# Nanobody design against a J domain-containing protein

The target was a J domain-containing protein from Mesangiospermae.

Target sequence: MGADYYKVLGVDRGAGDDDLKKAYRKLAMRWHPDKNSTNKKEAETKFKEISVAYEVARPSLSLCICCQD

Starting nanobody (numbered sequentially along the chain): QVQLQESGGGLVQAGGSLKLSCTASGLISIIKVMGWFRQIARKKREFVASIILVIDMTNYLDSVKGRFIISRDDAKNTLYLQMNSLKPEDTAVYYCAASKRLYFTTDEEEYDYWGQGTQVTVSS

Predicted complex (target, then binder):
Amino acid sequence: MGADYYKVLGVDRGAGDDDLKKAYRKLAMRWHPDKNSTNKKEAETKFKEISVAYEVARPSLSLCICCQD
Amino acid sequence: QVQLQESGGGLVQAGGSLKLSCTASGLISIIKVMGWFRQIARKKREFVASIILVIDMTNYLDSVKGRFIISRDDAKNTLYLQMNSLKPEDTAVYYCAASKRLYFTTDEEEYDYWGQGTQVTVSS
Repeated sequence: MGADYYKVLGVDRGAGDDDLKKAYRKLAMRWHPDKNSTNKKEAETKFKEISVAYEVARPSLSLCICCQD
Repeated sequence: QVQLQESGGGLVQAGGSLKLSCTASGLISIIKVMGWFRQIARKKREFVASIILVIDMTNYLDSVKGRFIISRDDAKNTLYLQMNSLKPEDTAVYYCAASKRLYFTTDEEEYDYWGQGTQVTVSS
């Protein structure tokens, strides 16, 4: 059984690397601790969920700590 | 394996600034998050700042927001912490840390690799 990680990220299954990264960033901003000071446990759980979805849908991007264009 | 090496610590008067560096070497492609912790005396290490590398998203300890700025130099595999408006309460050993996990965390147990630390002393 596979989870629908594209649905978790809110993108189509045909989404490219750039669209996946943008979706992840949008959700990461939504669940950022600064925006969720009164619901920290929920935000941490959600953040982990979106991070798993991103990593499974898209393997690690970088061979260096700063390698993004 | 990943090795982290800090530098830039020292003695500074209150109100002053320091810039810490952390150079990563080894199998750095596995690193997803980098950050800074600090340890005052015998207390548990305290989260200071982190960055999720793939999306360039930062998080800061509330007491350092607006004063500390995390940044990086891709060509040198180096993470920086610019510390401004320093206070005596910022006196600590500062540690660079890295995680293989792609999510925000302030828990030191979630970080896989650590530097040896650099002393920052802020005099009144």

All structures and effects on binding were computed, and none was checked by experiment.

## K32G

My read on K32G, in the binder's CDR1, was a probable gain in affinity over the starting design. The lysine had formed a salt bridge with target E55, whereas glycine made no lasting contact. In CDR3, Y103 gained contact with target S51 and E110 paired with target K48, while L102 lost its packing against target Y24 and its backbone hydrogen bond to S51. Removing the long side chain may have let CDR3 settle more favorably. This mutant became the running best.

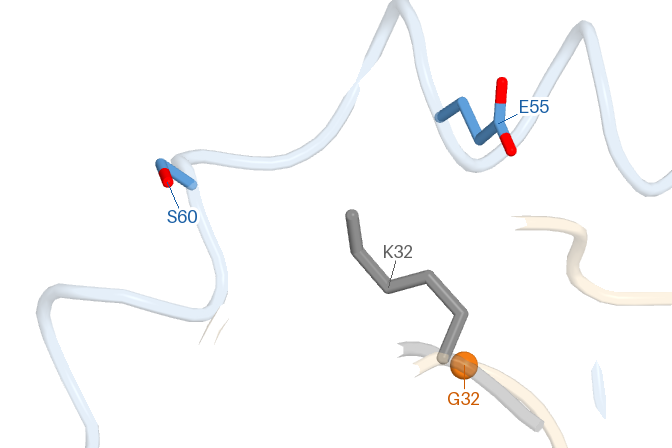
K32G near target E55 and S60, with the old side chain in gray, the new one in orange and target residues in blue. Dashes in these pictures mark polar contacts in a single prediction; only those that persist from model to model count as bonds in the text.

## L102V

Set against the running best, L102V was predicted to be a much weaker binder and was dropped. The CDR3 leucine had rested against target Y54 and E55. Valine kept a backbone hydrogen bond to target Y24, added one to E55 and lay against S51 and E55, but no longer reached Y54. Binder M57 and F104 also lost contact with target R25 and P33, respectively. Leucine's longer reach toward the aromatic ring probably mattered.

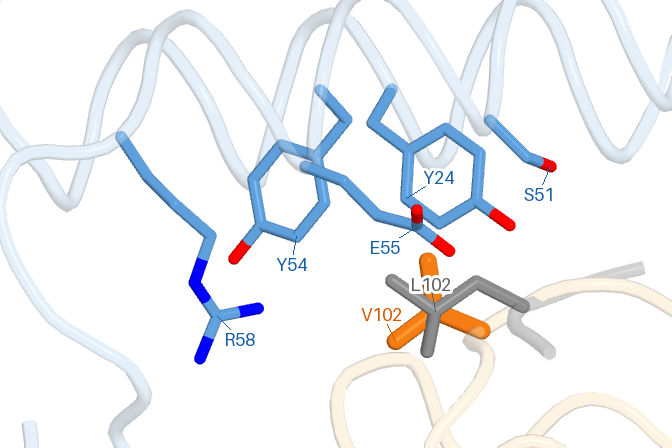
L102V with target Y24, S51, Y54, E55 and R58.

## I55F

Modelled with the target, the CDR2 mutant I55F seemed a far weaker binder and was not kept. Isoleucine had nestled against Y24 and R25 on a target helix, with a backbone hydrogen bond to R25. Phenylalanine spread further, to target K21 and Y54, and binder S29 met target C64, but the hydrogen bond disappeared. The ring may have been too bulky to let the backbone sit properly.

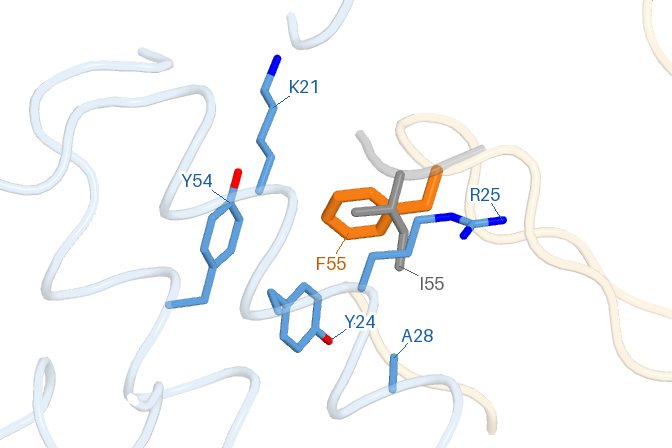
I55F with target K21, Y24, R25, A28 and Y54.

## E110L

E110L, in CDR3, was expected to leave the nanobody much less able to bind. Glutamate had formed a salt bridge with target K48, despite lying near the similarly charged E44. Leucine engaged neither, and binder L102 regained its backbone hydrogen bond to target S51. The attraction to K48 apparently outweighed any repulsion from E44, so E110 stayed.

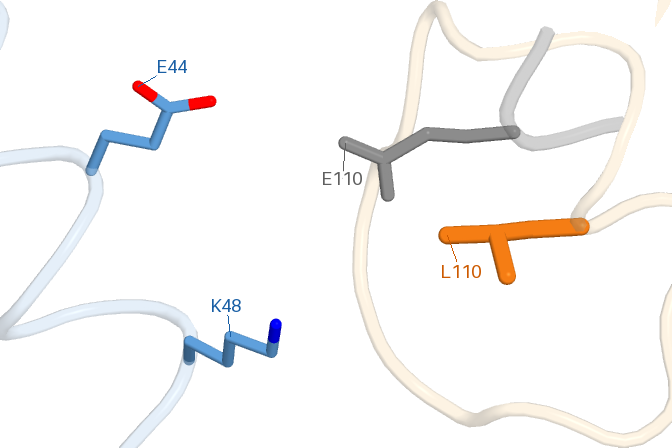
E110L with target E44 and K48.

## I55W

Swapped into the running best, I55W severely impaired predicted binding and was discarded. Isoleucine had fitted against target Y24 and R25, but the tryptophan mutant could not be placed reliably on the target, so its contacts were unknown. Together with I55F, this suggested that the site had little room for an aromatic ring.

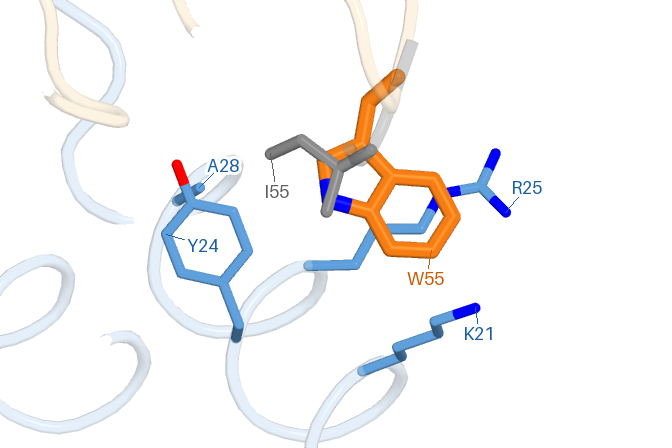
I55W with target K21, Y24, R25 and A28.

## V54P and Y103S

This mutant combined V54P in CDR2 with Y103S in CDR3. It was computed to be much weaker than the running best and was set aside. Valine had contacted target K21 and Y54 and made a backbone hydrogen bond to K21. Proline, which lacks an amide hydrogen, only grazed that area. Serine likewise just brushed target F47, K48 and S51, which tyrosine had covered. Binder M57 lost target R25, and new backbone hydrogen bonds from L102 to target S51 and E55 evidently did not compensate. Either change could have caused the decline.

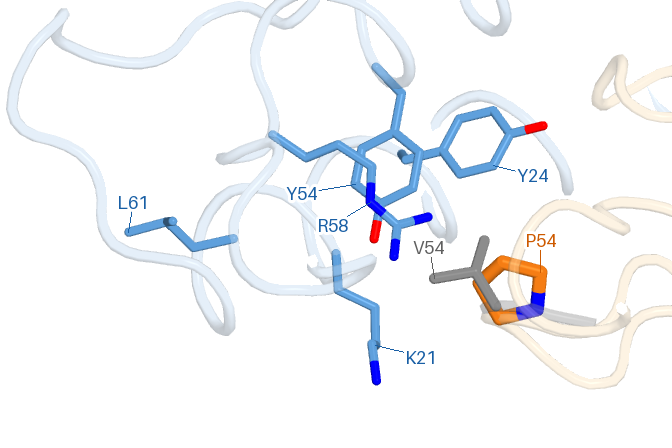
V54P with target K21, Y24, Y54, R58 and L61.

## S29Q and T106D

I read S29Q in CDR1 plus T106D in CDR3 as a likely gain in affinity. Position 29 had no persistent target contact before or after. T106 had none either, and the aspartate sat near target E44, a pairing that would normally repel. The contacts did not explain the gain, and neither change could be credited alone. Both joined K32G in the running best.

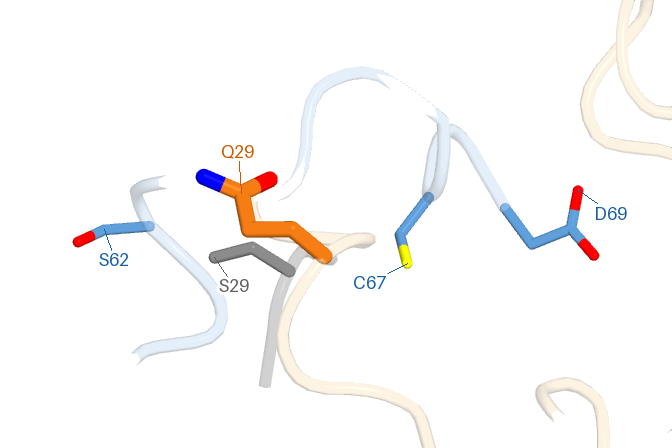
S29Q with target S62, C67 and D69.

## I31F

The CDR1 mutant I31F was predicted to bind about as well as the running best. Neither side chain held a contact with the target, although binder L102 picked up one with target S51. Extra bulk was presumably tolerated because this position lay outside the interface. The change was not carried forward.

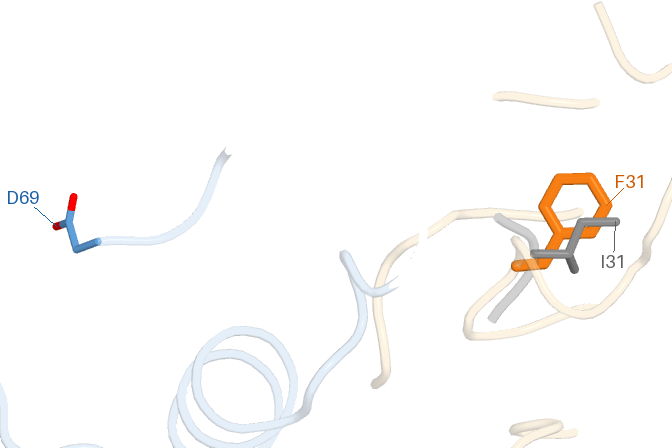
I31F with target D69.

## V54D

In the modelled complex, V54D appeared to be a weaker binder and was dropped. In the running best, this CDR2 valine only skimmed target K21, Y24 and Y54. Aspartate formed salt bridges with target K21 and R58 and both touched and hydrogen-bonded to Y54, while binder L102 reached R58. These added contacts did not account for the loss. One possibility is that stripping water from the carboxylate cost more than they returned.

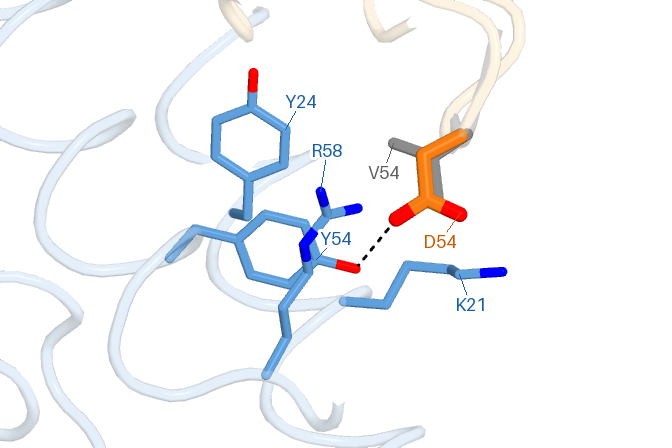
V54D with target K21, Y24, Y54 and R58.

## Y103K

Y103K was predicted to leave the nanobody far less able to bind, and it was not adopted. Tyrosine had lain across F47, K48 and S51 on a target helix. Lysine found no stable partner, and the binder shifted. New contacts appeared, including a salt bridge from binder R101 to target E55, but the links from E110 to target K48 and from L102 to target Y24 broke. A flexible, positive side chain was probably a poor substitute for a flat ring beside K48.

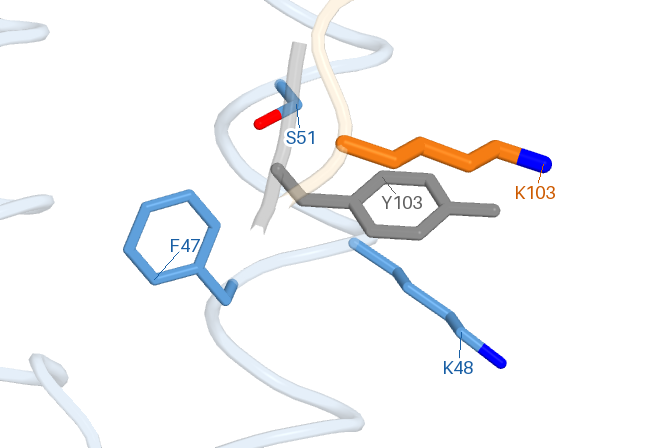
Y103K with target F47, K48 and S51.

## Y103P

Introducing Y103P into the running best sharply reduced predicted binding, so tyrosine was retained. Proline held none of the contacts with target F47, K48 and S51, and the binder again moved. Binder R101 and L102 found new contacts, but the E110 salt bridge to target K48 and the L102 backbone hydrogen bond to target Y24 were lost. Such different replacements faring alike pointed to the missing ring as the shared cause.

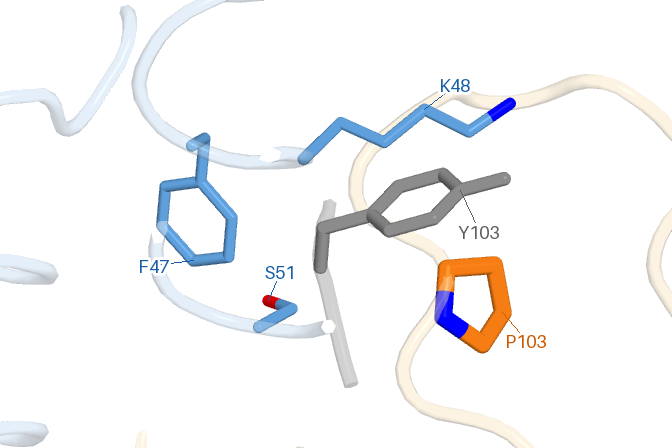
Y103P with target F47, K48 and S51.

## V54I

Built from the running best, V54I was modelled as neither clearly stronger nor weaker. Isoleucine turned valine's glancing contacts into firmer packing against target K21 and Y54, with a backbone hydrogen bond to K21. Its binder neighbor I55, however, lost the hydrogen bond to target R25. The gain and loss may have cancelled out, and valine stayed.

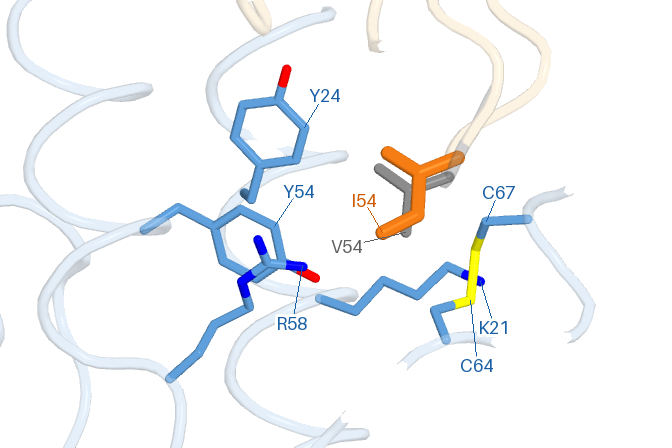
V54I with target K21, Y24, Y54, R58, C64 and C67.

## M57D and N59H

My reading of the CDR2 pair M57D and N59H was a probable large loss in affinity. Methionine had stretched across target R25, A28, M29 and H32, and asparagine had leaned on H32. The mutant gave no trustworthy bound arrangement and was discarded. A short, charged aspartate would plausibly suit methionine's largely nonpolar patch poorly, but its effect could not be separated from that of N59H.

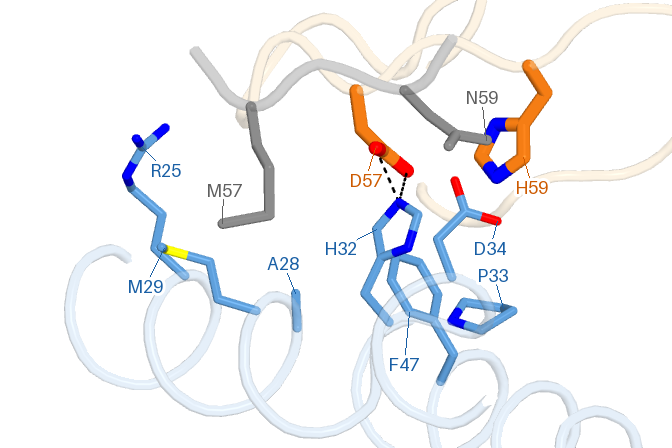
M57D and N59H with target R25, A28, M29, H32, P33, D34 and F47.

## I55Q and F104T

Compared with the running best, I55Q in CDR2 with F104T in CDR3 was predicted to bind far more weakly. Isoleucine had engaged target Y24 and R25, and phenylalanine had sat against target H32, P33 and F47. The mutant's position on the target was too uncertain to assign contacts. Both changes replaced hydrophobic side chains with polar ones, so either could have been responsible. Neither was kept.

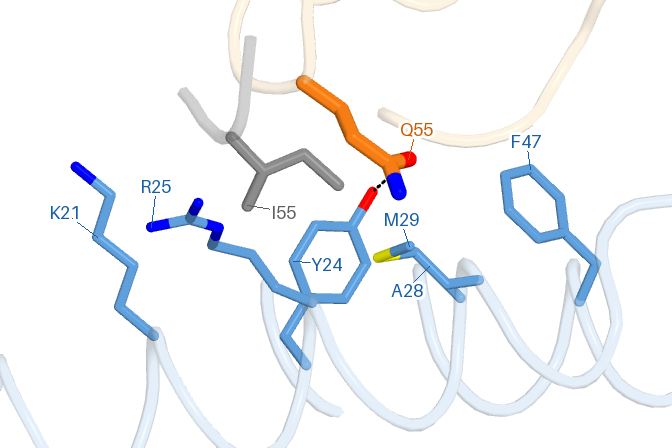
I55Q with target K21, Y24, R25, A28, M29 and F47.

## Q29S and G32K

The mutant with Q29S and G32K, which restored the starting CDR1 while keeping D106, looked weaker when modelled and was dropped. Position 29 remained free of the target. Unlike glycine, lysine reached target E55, but only marginally. Binder L102 recovered its original packing against target Y24 and backbone hydrogen bond to S51. This agreed with the earlier preference for G32, although Q29S may have contributed.

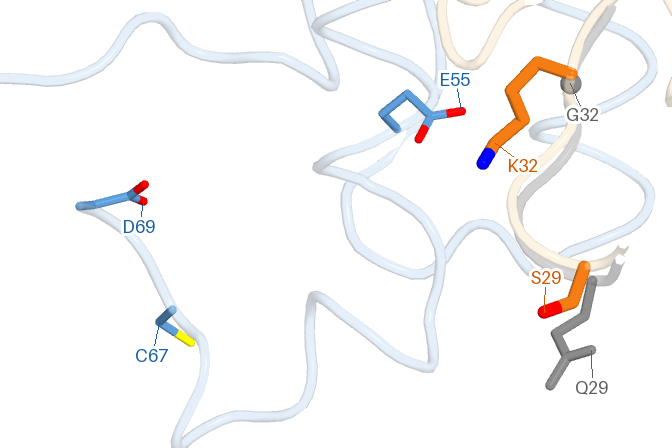
Q29S and G32K with target E55, C67 and D69.

## L102S

L102S was expected to leave the nanobody much less able to bind and was not retained. Serine preserved the backbone hydrogen bond to target Y24 but gave up leucine's contacts with target Y54 and E55. As with valine, the shorter side chain missed Y54, suggesting that backbone bonding could not replace this packing.

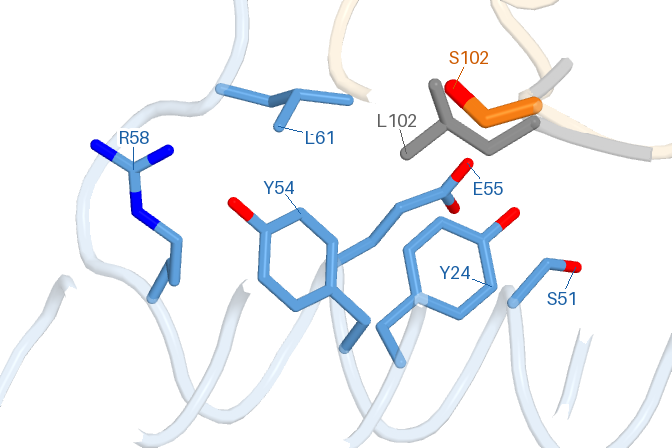
L102S with target Y24, S51, Y54, E55, R58 and L61.

## Final design

The best design carried S29Q, K32G and T106D. It was predicted to bind far better than the starting nanobody, with moderate confidence in the modelled interface.

Final sequence: QVQLQESGGGLVQAGGSLKLSCTASGLIQIIGVMGWFRQIARKKREFVASIILVIDMTNYLDSVKGRFIISRDDAKNTLYLQMNSLKPEDTAVYYCAASKRLYFTDDEEEYDYWGQGTQVTVSS

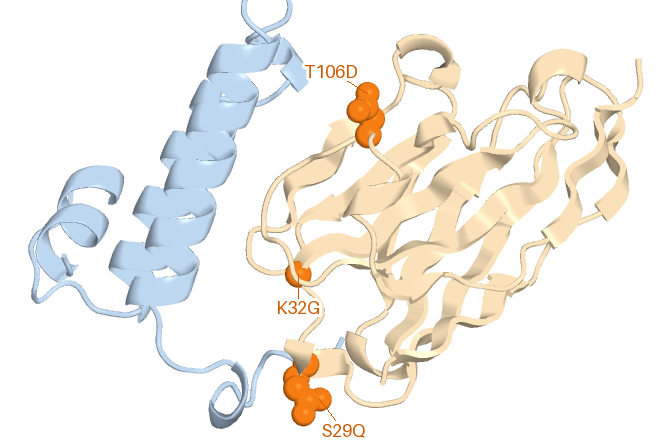
The final complex, with the target in pale blue, the binder in pale orange and side chains that differ from the start as orange spheres.

## What this target wants from a binder

The predictions favored hydrophobic and aromatic side chains from CDR2 and CDR3 against the target's helices. Binder position 55 suited a branched aliphatic residue at target Y24 and R25, position 102 a leucine long enough to reach target Y54, and position 103 a tyrosine over target F47, K48 and S51. Binder M57 and N59 near target H32, and F104 against target P33 and F47, also looked worth keeping, although they were changed only in double mutants.

At the edges, the models favored an acidic residue at binder position 110 for target K48, glycine over lysine at 32, and valine or isoleucine at 54. Q29 and D106 helped as a pair for unclear reasons. Binder I52 against target F47, the T58 backbone bond to target H32 and the K65 salt bridge to target D34 were present but never probed.

The predictions argued against aromatic rings at binder position 55, shorter side chains at 102, removing the ring at 103 and losing the charge at 110. They also disfavored aspartate at 54 and lysine at 32, even though each could form a salt bridge.